User: How can an antibody grip a surface where oily and aromatic side chains lie among charged ones, spread over helix, loop and strand? It has to cover the greasy parts without burying polar groups unpaired. That is the problem at this site on an ABM domain-containing protein from Rhodospirillales.

The target sequence is: MVTEFADILVKPGMEQDFIAGAQKSKPLFLASKGCHGMSVQRLVEEPTRFVLLVQWESVAAHEAFRATEAFTQWRANVSACFEKPPQVWHGEVVI

The starting antibody Fv is: VH: EVQLVQSGAEVKKPGESLRISCKGSGYTFTYYFIEWVRQMPGKGLEWMGDIFPHNSVITYSPSFQGHVTISADKSISTAYLQWSSLKASDTAMYYCARSDNLDDWAFDYWGQGTLVTVSS VL: DIVMTQTPLSLPVTPGEPASISCKSSQSLSGRLKSNIYLTWYLQKPGQSPQLLIYWNSKRFSGVPDRFSGSGSGTDFTLKISRVEAEDVGVYYCQNTWDSLTTFGQGTKLEIK

Model: Each edit has to be weighed for both shape and polarity. The structures and binding outcomes here all come from computational prediction, and none is measured. Residues are numbered sequentially along each chain, not by an antibody scheme. Each variant is built on the running best and compared with it, beginning with the starting design.

User: Light-chain T97, in CDR-L3, only grazes target P85. Does T97H make this binder stickier to the target?

Model: No, it is predicted to be far less sticky. The variant has no reliable bound structure, so its contacts are unknown. The threonine's faint contact doesn't explain such a loss, though a bulkier ring might disturb the loop's shape.

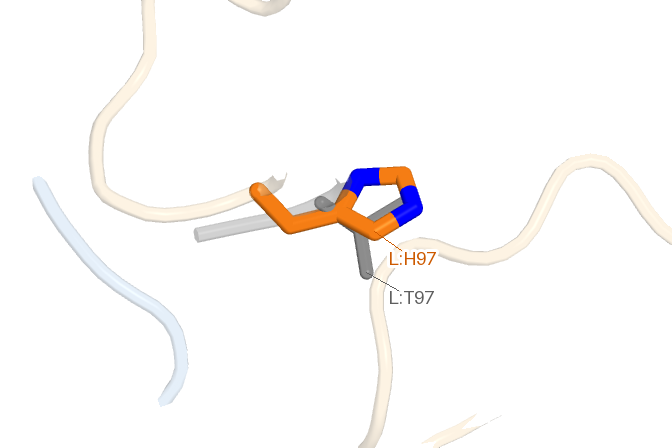
Light-chain T97H is shown with the old side chain gray and the new one orange; target residues, blue in close-ups, are too distant to appear here. Throughout, dashed lines are the polar contacts of just the one model drawn; the text goes by what most predictions agree on, which may be fewer bonds.

User: Heavy-chain Y31, in CDR-H1, hydrogen-bonds to target E69 and rests against T72 and A76 on the target's helix. Does Y31W help or hurt?

Model: Neither, in the prediction, so tyrosine stays. Tryptophan keeps the contact with target T72 but loses those with E69 and A76. Perhaps the broader ring compensates, or the hydrogen bond is worth little where water competes for it.

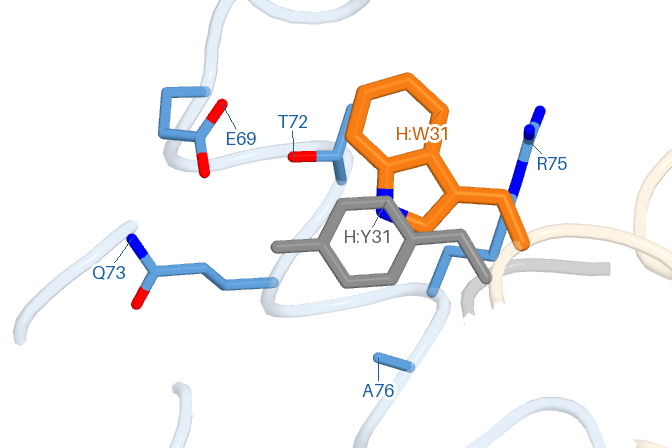
Heavy-chain Y31W is shown with target E69, T72, Q73, R75 and A76.

User: Heavy-chain Y32, in CDR-H1, brushes target R75, while light-chain Y38, in CDR-L1, lies against target P85. Would heavy-chain Y32F with light-chain Y38N make the binder better?

Model: Probably not; it looks worse in the prediction, with no dependable binding geometry. One edit removes a hydroxyl, and the other replaces a ring with a short amide. Aromatic rings stack well on proline, so the light-chain edit is a plausible cause, but the effects can't be separated.

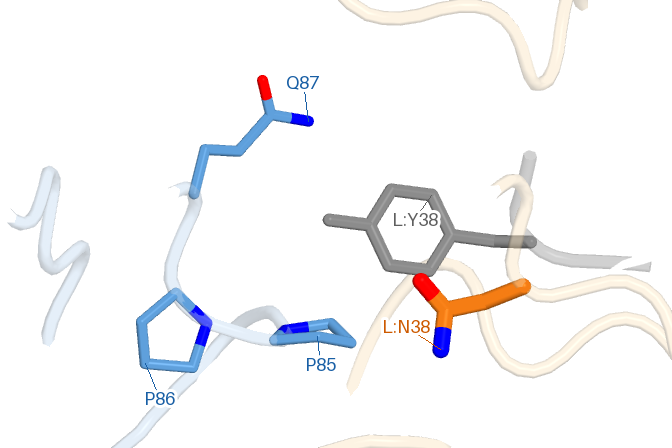
Light-chain Y38N is shown beside target P85, P86 and Q87.

User: Light-chain S100, in CDR-L3, pairs backbone to backbone with target E83 and makes a further hydrogen bond to it. Does S100R make the binder stickier?

Model: No, it is computed to be less sticky, and its placement on the target becomes uncertain. Arginine near glutamate sounds attractive, but the long side chain may not fit this close approach, and target K11 nearby could repel it.

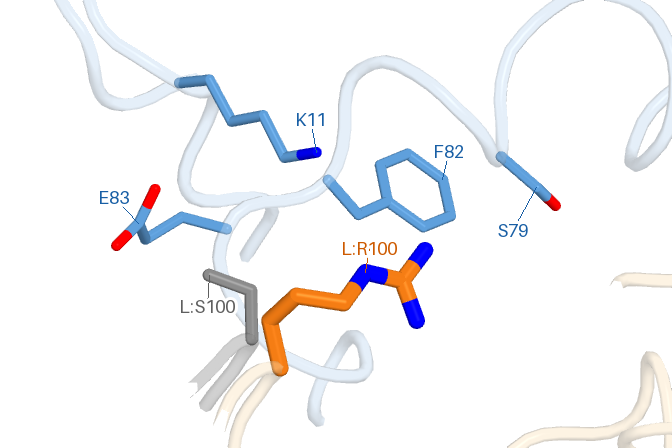
Light-chain S100R is shown with target K11, S79, F82 and E83.

User: Take light-chain Y38 alone, with its ring against target P85. Does Y38I help or hurt?

Model: It hurts predicted binding badly, leaving no trustworthy complex to inspect. Being hydrophobic seems insufficient here. Branched isoleucine, like the earlier asparagine, lacks the reach and flat face that probably suit tyrosine to the proline.

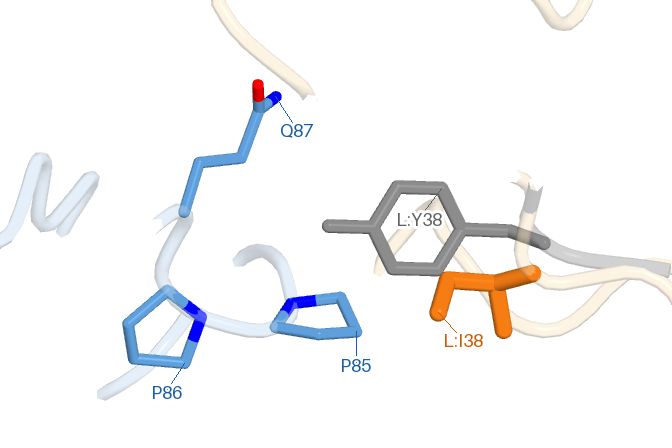
Light-chain Y38I is overlaid on the earlier design's pose, with target P85, P86 and Q87.

User: Heavy-chain D103, in CDR-H3, forms a salt bridge with target R66. Would D103S make the binder better?

Model: Probably not; the modelled result is worse, and the bound arrangement is unclear. Serine can hydrogen-bond, but it is shorter and uncharged, so the loss likely reflects the missing charge pair.

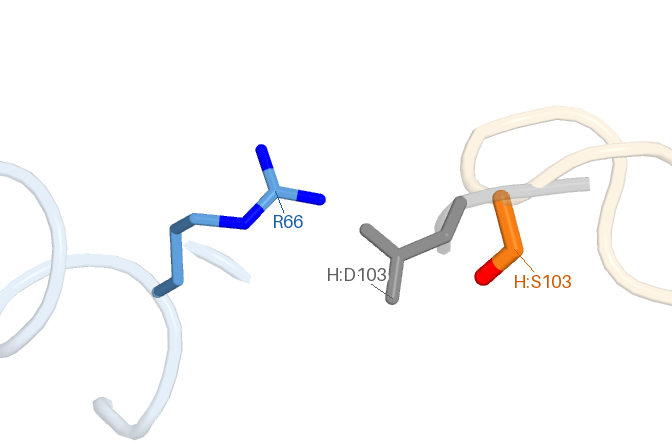
Heavy-chain D103S is shown with target R66.

User: Heavy-chain D103A with light-chain Y38T changes the partners of both target R66 and target P85. Does that make the binder stickier?

Model: No, it is expected to be far less sticky, and no credible pose emerges. Alanine cannot form the salt bridge, and threonine offers the proline no ring. That agrees with the earlier losses at both positions, though each edit's share is unknown.

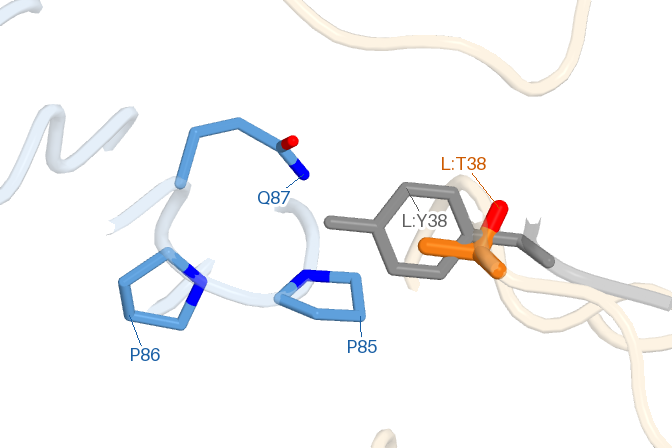
Light-chain Y38T is shown near target P85, P86 and Q87.

User: Heavy-chain F52, in CDR-H2, covers target A76 and A80. Does F52N help or hurt?

Model: It hurts greatly in the prediction, and the new contacts can't be assigned. Those alanines sit a helical turn apart, forming a low, nonpolar patch. A phenyl ring can shield it from water, whereas a small polar amide probably covers it poorly.

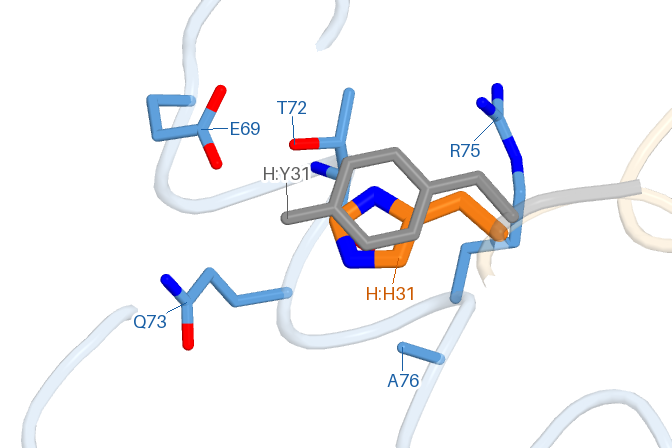
Heavy-chain Y31H is shown with target E69, T72, Q73, R75 and A76.

User: That histidine edit belongs to a separate variant, which comes just before F52N. Heavy-chain Y31 contacts target E69, T72 and A76, and heavy-chain T59, in CDR-H2, hydrogen-bonds to target K11. Would Y31H with T59L make the binder better?

Model: Probably not; predicted binding is worse, with no settled pose. Leucine's side chain cannot hydrogen-bond to the lysine, and histidine offers the helix less surface than tyrosine or the tolerated tryptophan. Either could matter. The loss is smaller than with heavy-chain F52N, and neither variant is kept.

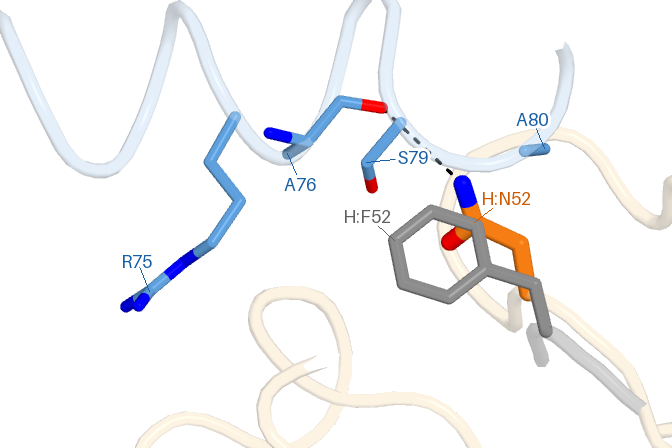
Heavy-chain F52N is shown with target R75, A76, S79 and A80.

User: Heavy-chain N101, in CDR-H3, makes only glancing contact with target S79. Does N101G make the binder stickier?

Model: Yes, it is predicted to be stickier, and it becomes the running best. Glycine just skims target S79 and F82, while heavy-chain F52 gains contact with target S79. Removing the side chain may relieve crowding or let the loop bend more comfortably.

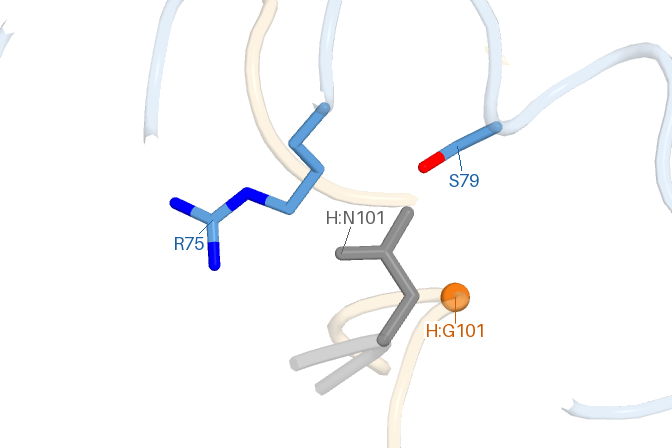
Heavy-chain N101G is shown with target R75 and S79.

User: With heavy-chain G101 now skimming target S79 and F82, does G101Y help or hurt?

Model: It hurts severely in the prediction, so glycine stays. No reliable complex shows why, but glycine beating both asparagine and tyrosine suggests little room here, or a backbone turn that favors glycine.

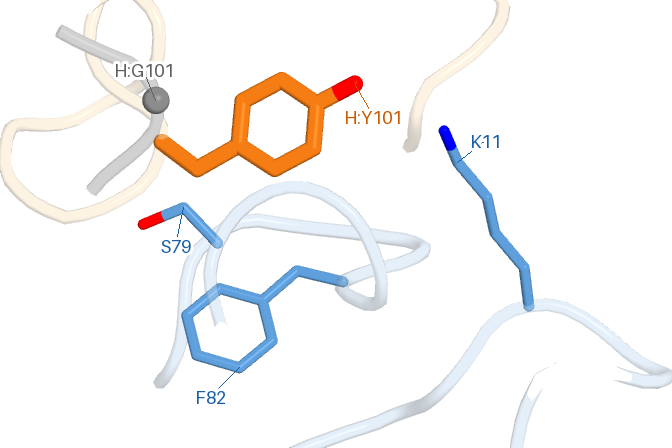
Heavy-chain G101Y is shown with target K11, S79 and F82.

User: Its neighbor, heavy-chain L102, nestles against target F71, R75 and F82. Would L102Y make the binder better?

Model: Probably, yes; it is predicted to be far better and becomes the running best. Tyrosine keeps those contacts, reaches target W74 and P86, and hydrogen-bonds to W74. Heavy-chain Y31 and D100 also gain backbone hydrogen bonds with target R75, although heavy-chain F52 loses target S79. The ring likely fills this aromatic pocket more fully while placing a polar group where it has a partner.

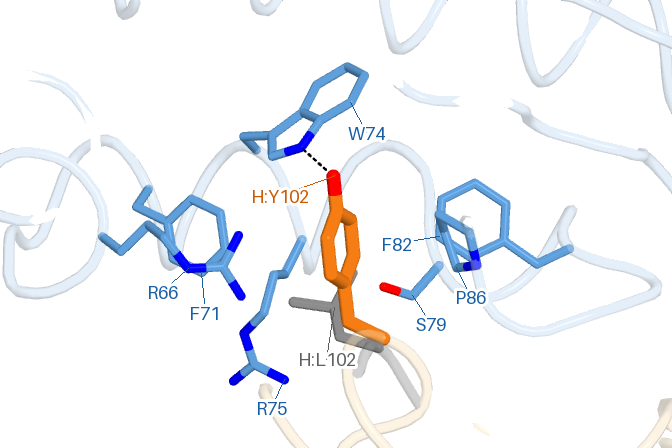
Heavy-chain L102Y is shown among target R66, F71, W74, R75, S79, F82 and P86.

User: Heavy-chain Y102 sits in that pocket, hydrogen-bonded to target W74. Does Y102F make the binder stickier?

Model: No, it is modelled as less sticky. Phenylalanine still meets target F71, W74, R75 and F82, and heavy-chain F52 regains target S79, but the hydrogen bond and the contact with target P86 disappear. Since the edit removes only the hydroxyl, that group appears to supply part of tyrosine's advantage.

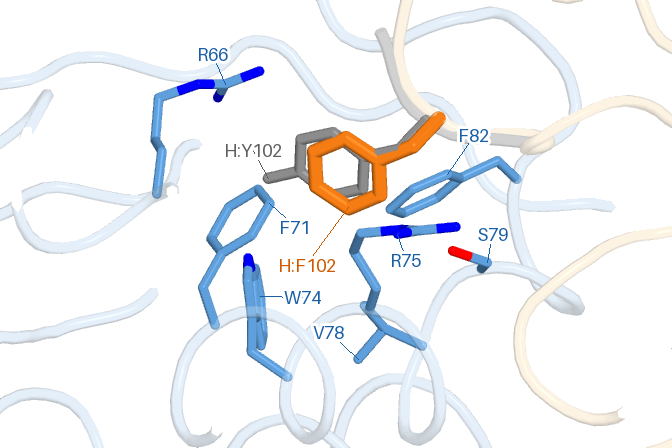
Heavy-chain Y102F is shown among target R66, F71, W74, R75, V78, S79 and F82.

User: Heavy-chain Y102Q swaps that same pocket-filling tyrosine for a flexible amide. Does it help or hurt?

Model: It hurts predicted binding, so tyrosine stays. Glutamine leans on target R75 and hydrogen-bonds to target S79, abandoning the aromatic residues. Heavy-chain D100 loses its backbone bond with target R75, while heavy-chain F52 regains target S79. The pocket seems to favor ring and hydroxyl together.

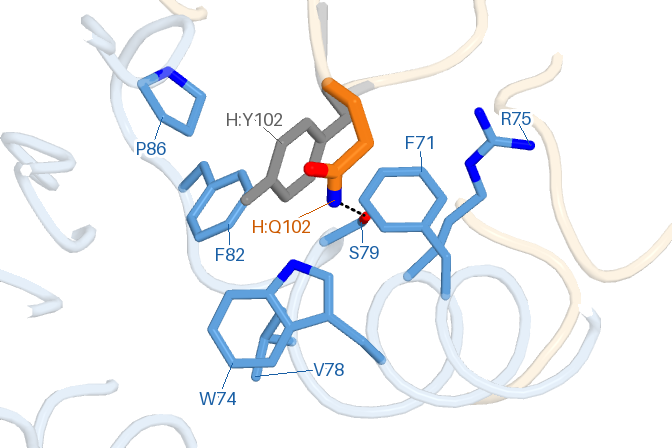
Heavy-chain Y102Q is shown among target F71, W74, R75, V78, S79, F82 and P86.

User: Neither heavy-chain I58, in CDR-H2, nor light-chain S35, in CDR-L1, touches the target consistently. Would heavy-chain I58T with light-chain S35R make the binder better?

Model: Probably, yes; the prediction improves, and both edits join the running best. The threonine still has no lasting contact, but the arginine hydrogen-bonds to the backbone of target V88. Heavy-chain D100 gains a salt bridge with target R75, and hydrogen bonds form from heavy-chain Y31 to target Q73 and from light-chain Y38 to target Q87.

Meanwhile, light-chain R32 loses its backbone bond with target Q87 and its contact with target W89, and light-chain D99 no longer sits close to the like-charged target E83. Arginine's reach to the strand is a plausible contributor, but neither edit is tested alone.

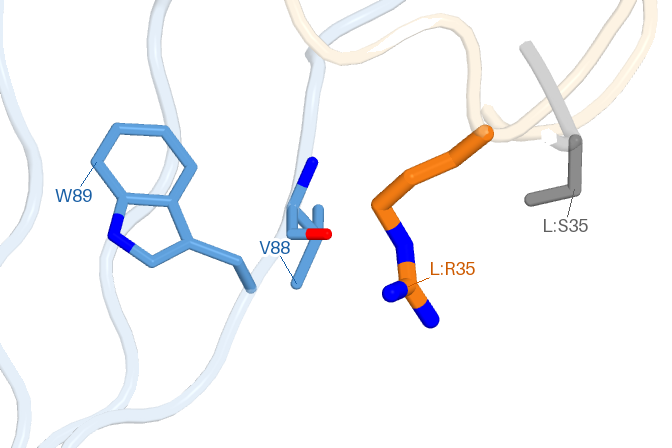
Light-chain S35R is shown with target V88 and W89.

User: Light-chain S100 now rests against target E83 while keeping its hydrogen bonds to it. Does S100N make the binder stickier?

Model: No, it is predicted to be about equally sticky, so serine stays. Asparagine keeps the backbone pairing and touches target K11 and E83, but loses the other hydrogen bond. Given arginine's result here, a compact side chain that preserves the backbone pairing may be what matters.

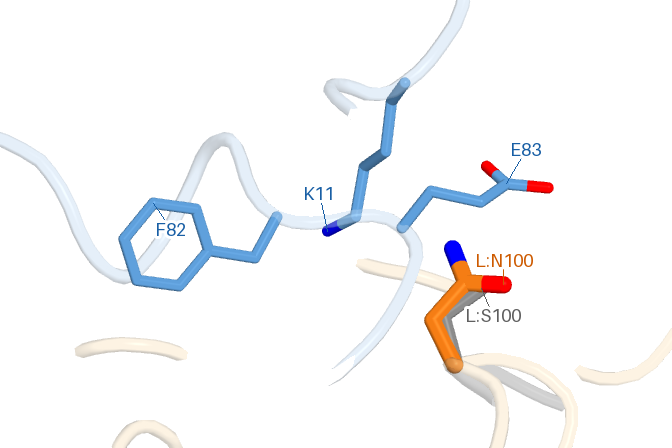
Light-chain S100N is shown with target K11, F82 and E83.

User: Which design is best overall?

Model: The one carrying heavy-chain I58T, N101G and L102Y with light-chain S35R. It is predicted to bind far better than the start, with a confidently modelled interface.

Its sequence is: VH: EVQLVQSGAEVKKPGESLRISCKGSGYTFTYYFIEWVRQMPGKGLEWMGDIFPHNSVTTYSPSFQGHVTISADKSISTAYLQWSSLKASDTAMYYCARSDGYDDWAFDYWGQGTLVTVSS VL: DIVMTQTPLSLPVTPGEPASISCKSSQSLSGRLKRNIYLTWYLQKPGQSPQLLIYWNSKRFSGVPDRFSGSGSGTDFTLKISRVEAEDVGVYYCQNTWDSLTTFGQGTKLEIK

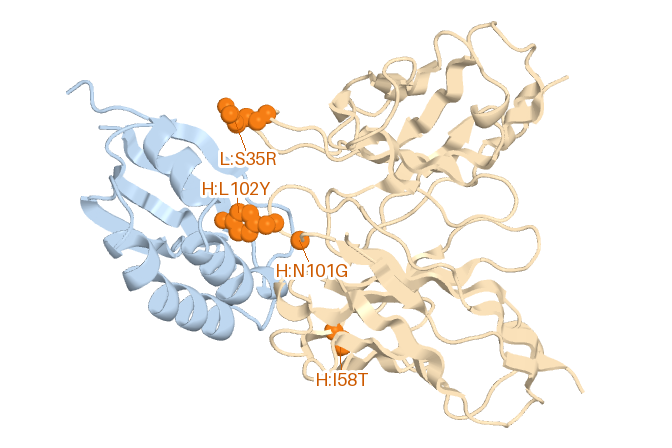
The whole final complex is shown with the target pale blue, the binder pale orange and side chains that differ from the start as orange spheres.

User: What does this target want from a binder?

Model: The predictions favor tyrosine at heavy-chain 102, filling the pocket around target F71, W74 and F82, with glycine before it and aspartate after it to pair with target R66. They also favor aromatic rings at heavy-chain 52, over the target's helical alanines, and at light-chain 38, against target P85. Heavy-chain 31 accepts tyrosine or tryptophan, and light-chain 100 accepts serine or asparagine. Light-chain R35, reaching the target's strand, is favored in combination with heavy-chain T58.

Heavy-chain F33 and W105 and light-chain W98 add aromatic contact in the modelled complex, though no variant tests them. The predictions argue against bulky replacements at heavy-chain 101 or light-chain 97, arginine at light-chain 100, removing the charge at heavy-chain 103, and trading the interface rings for smaller side chains.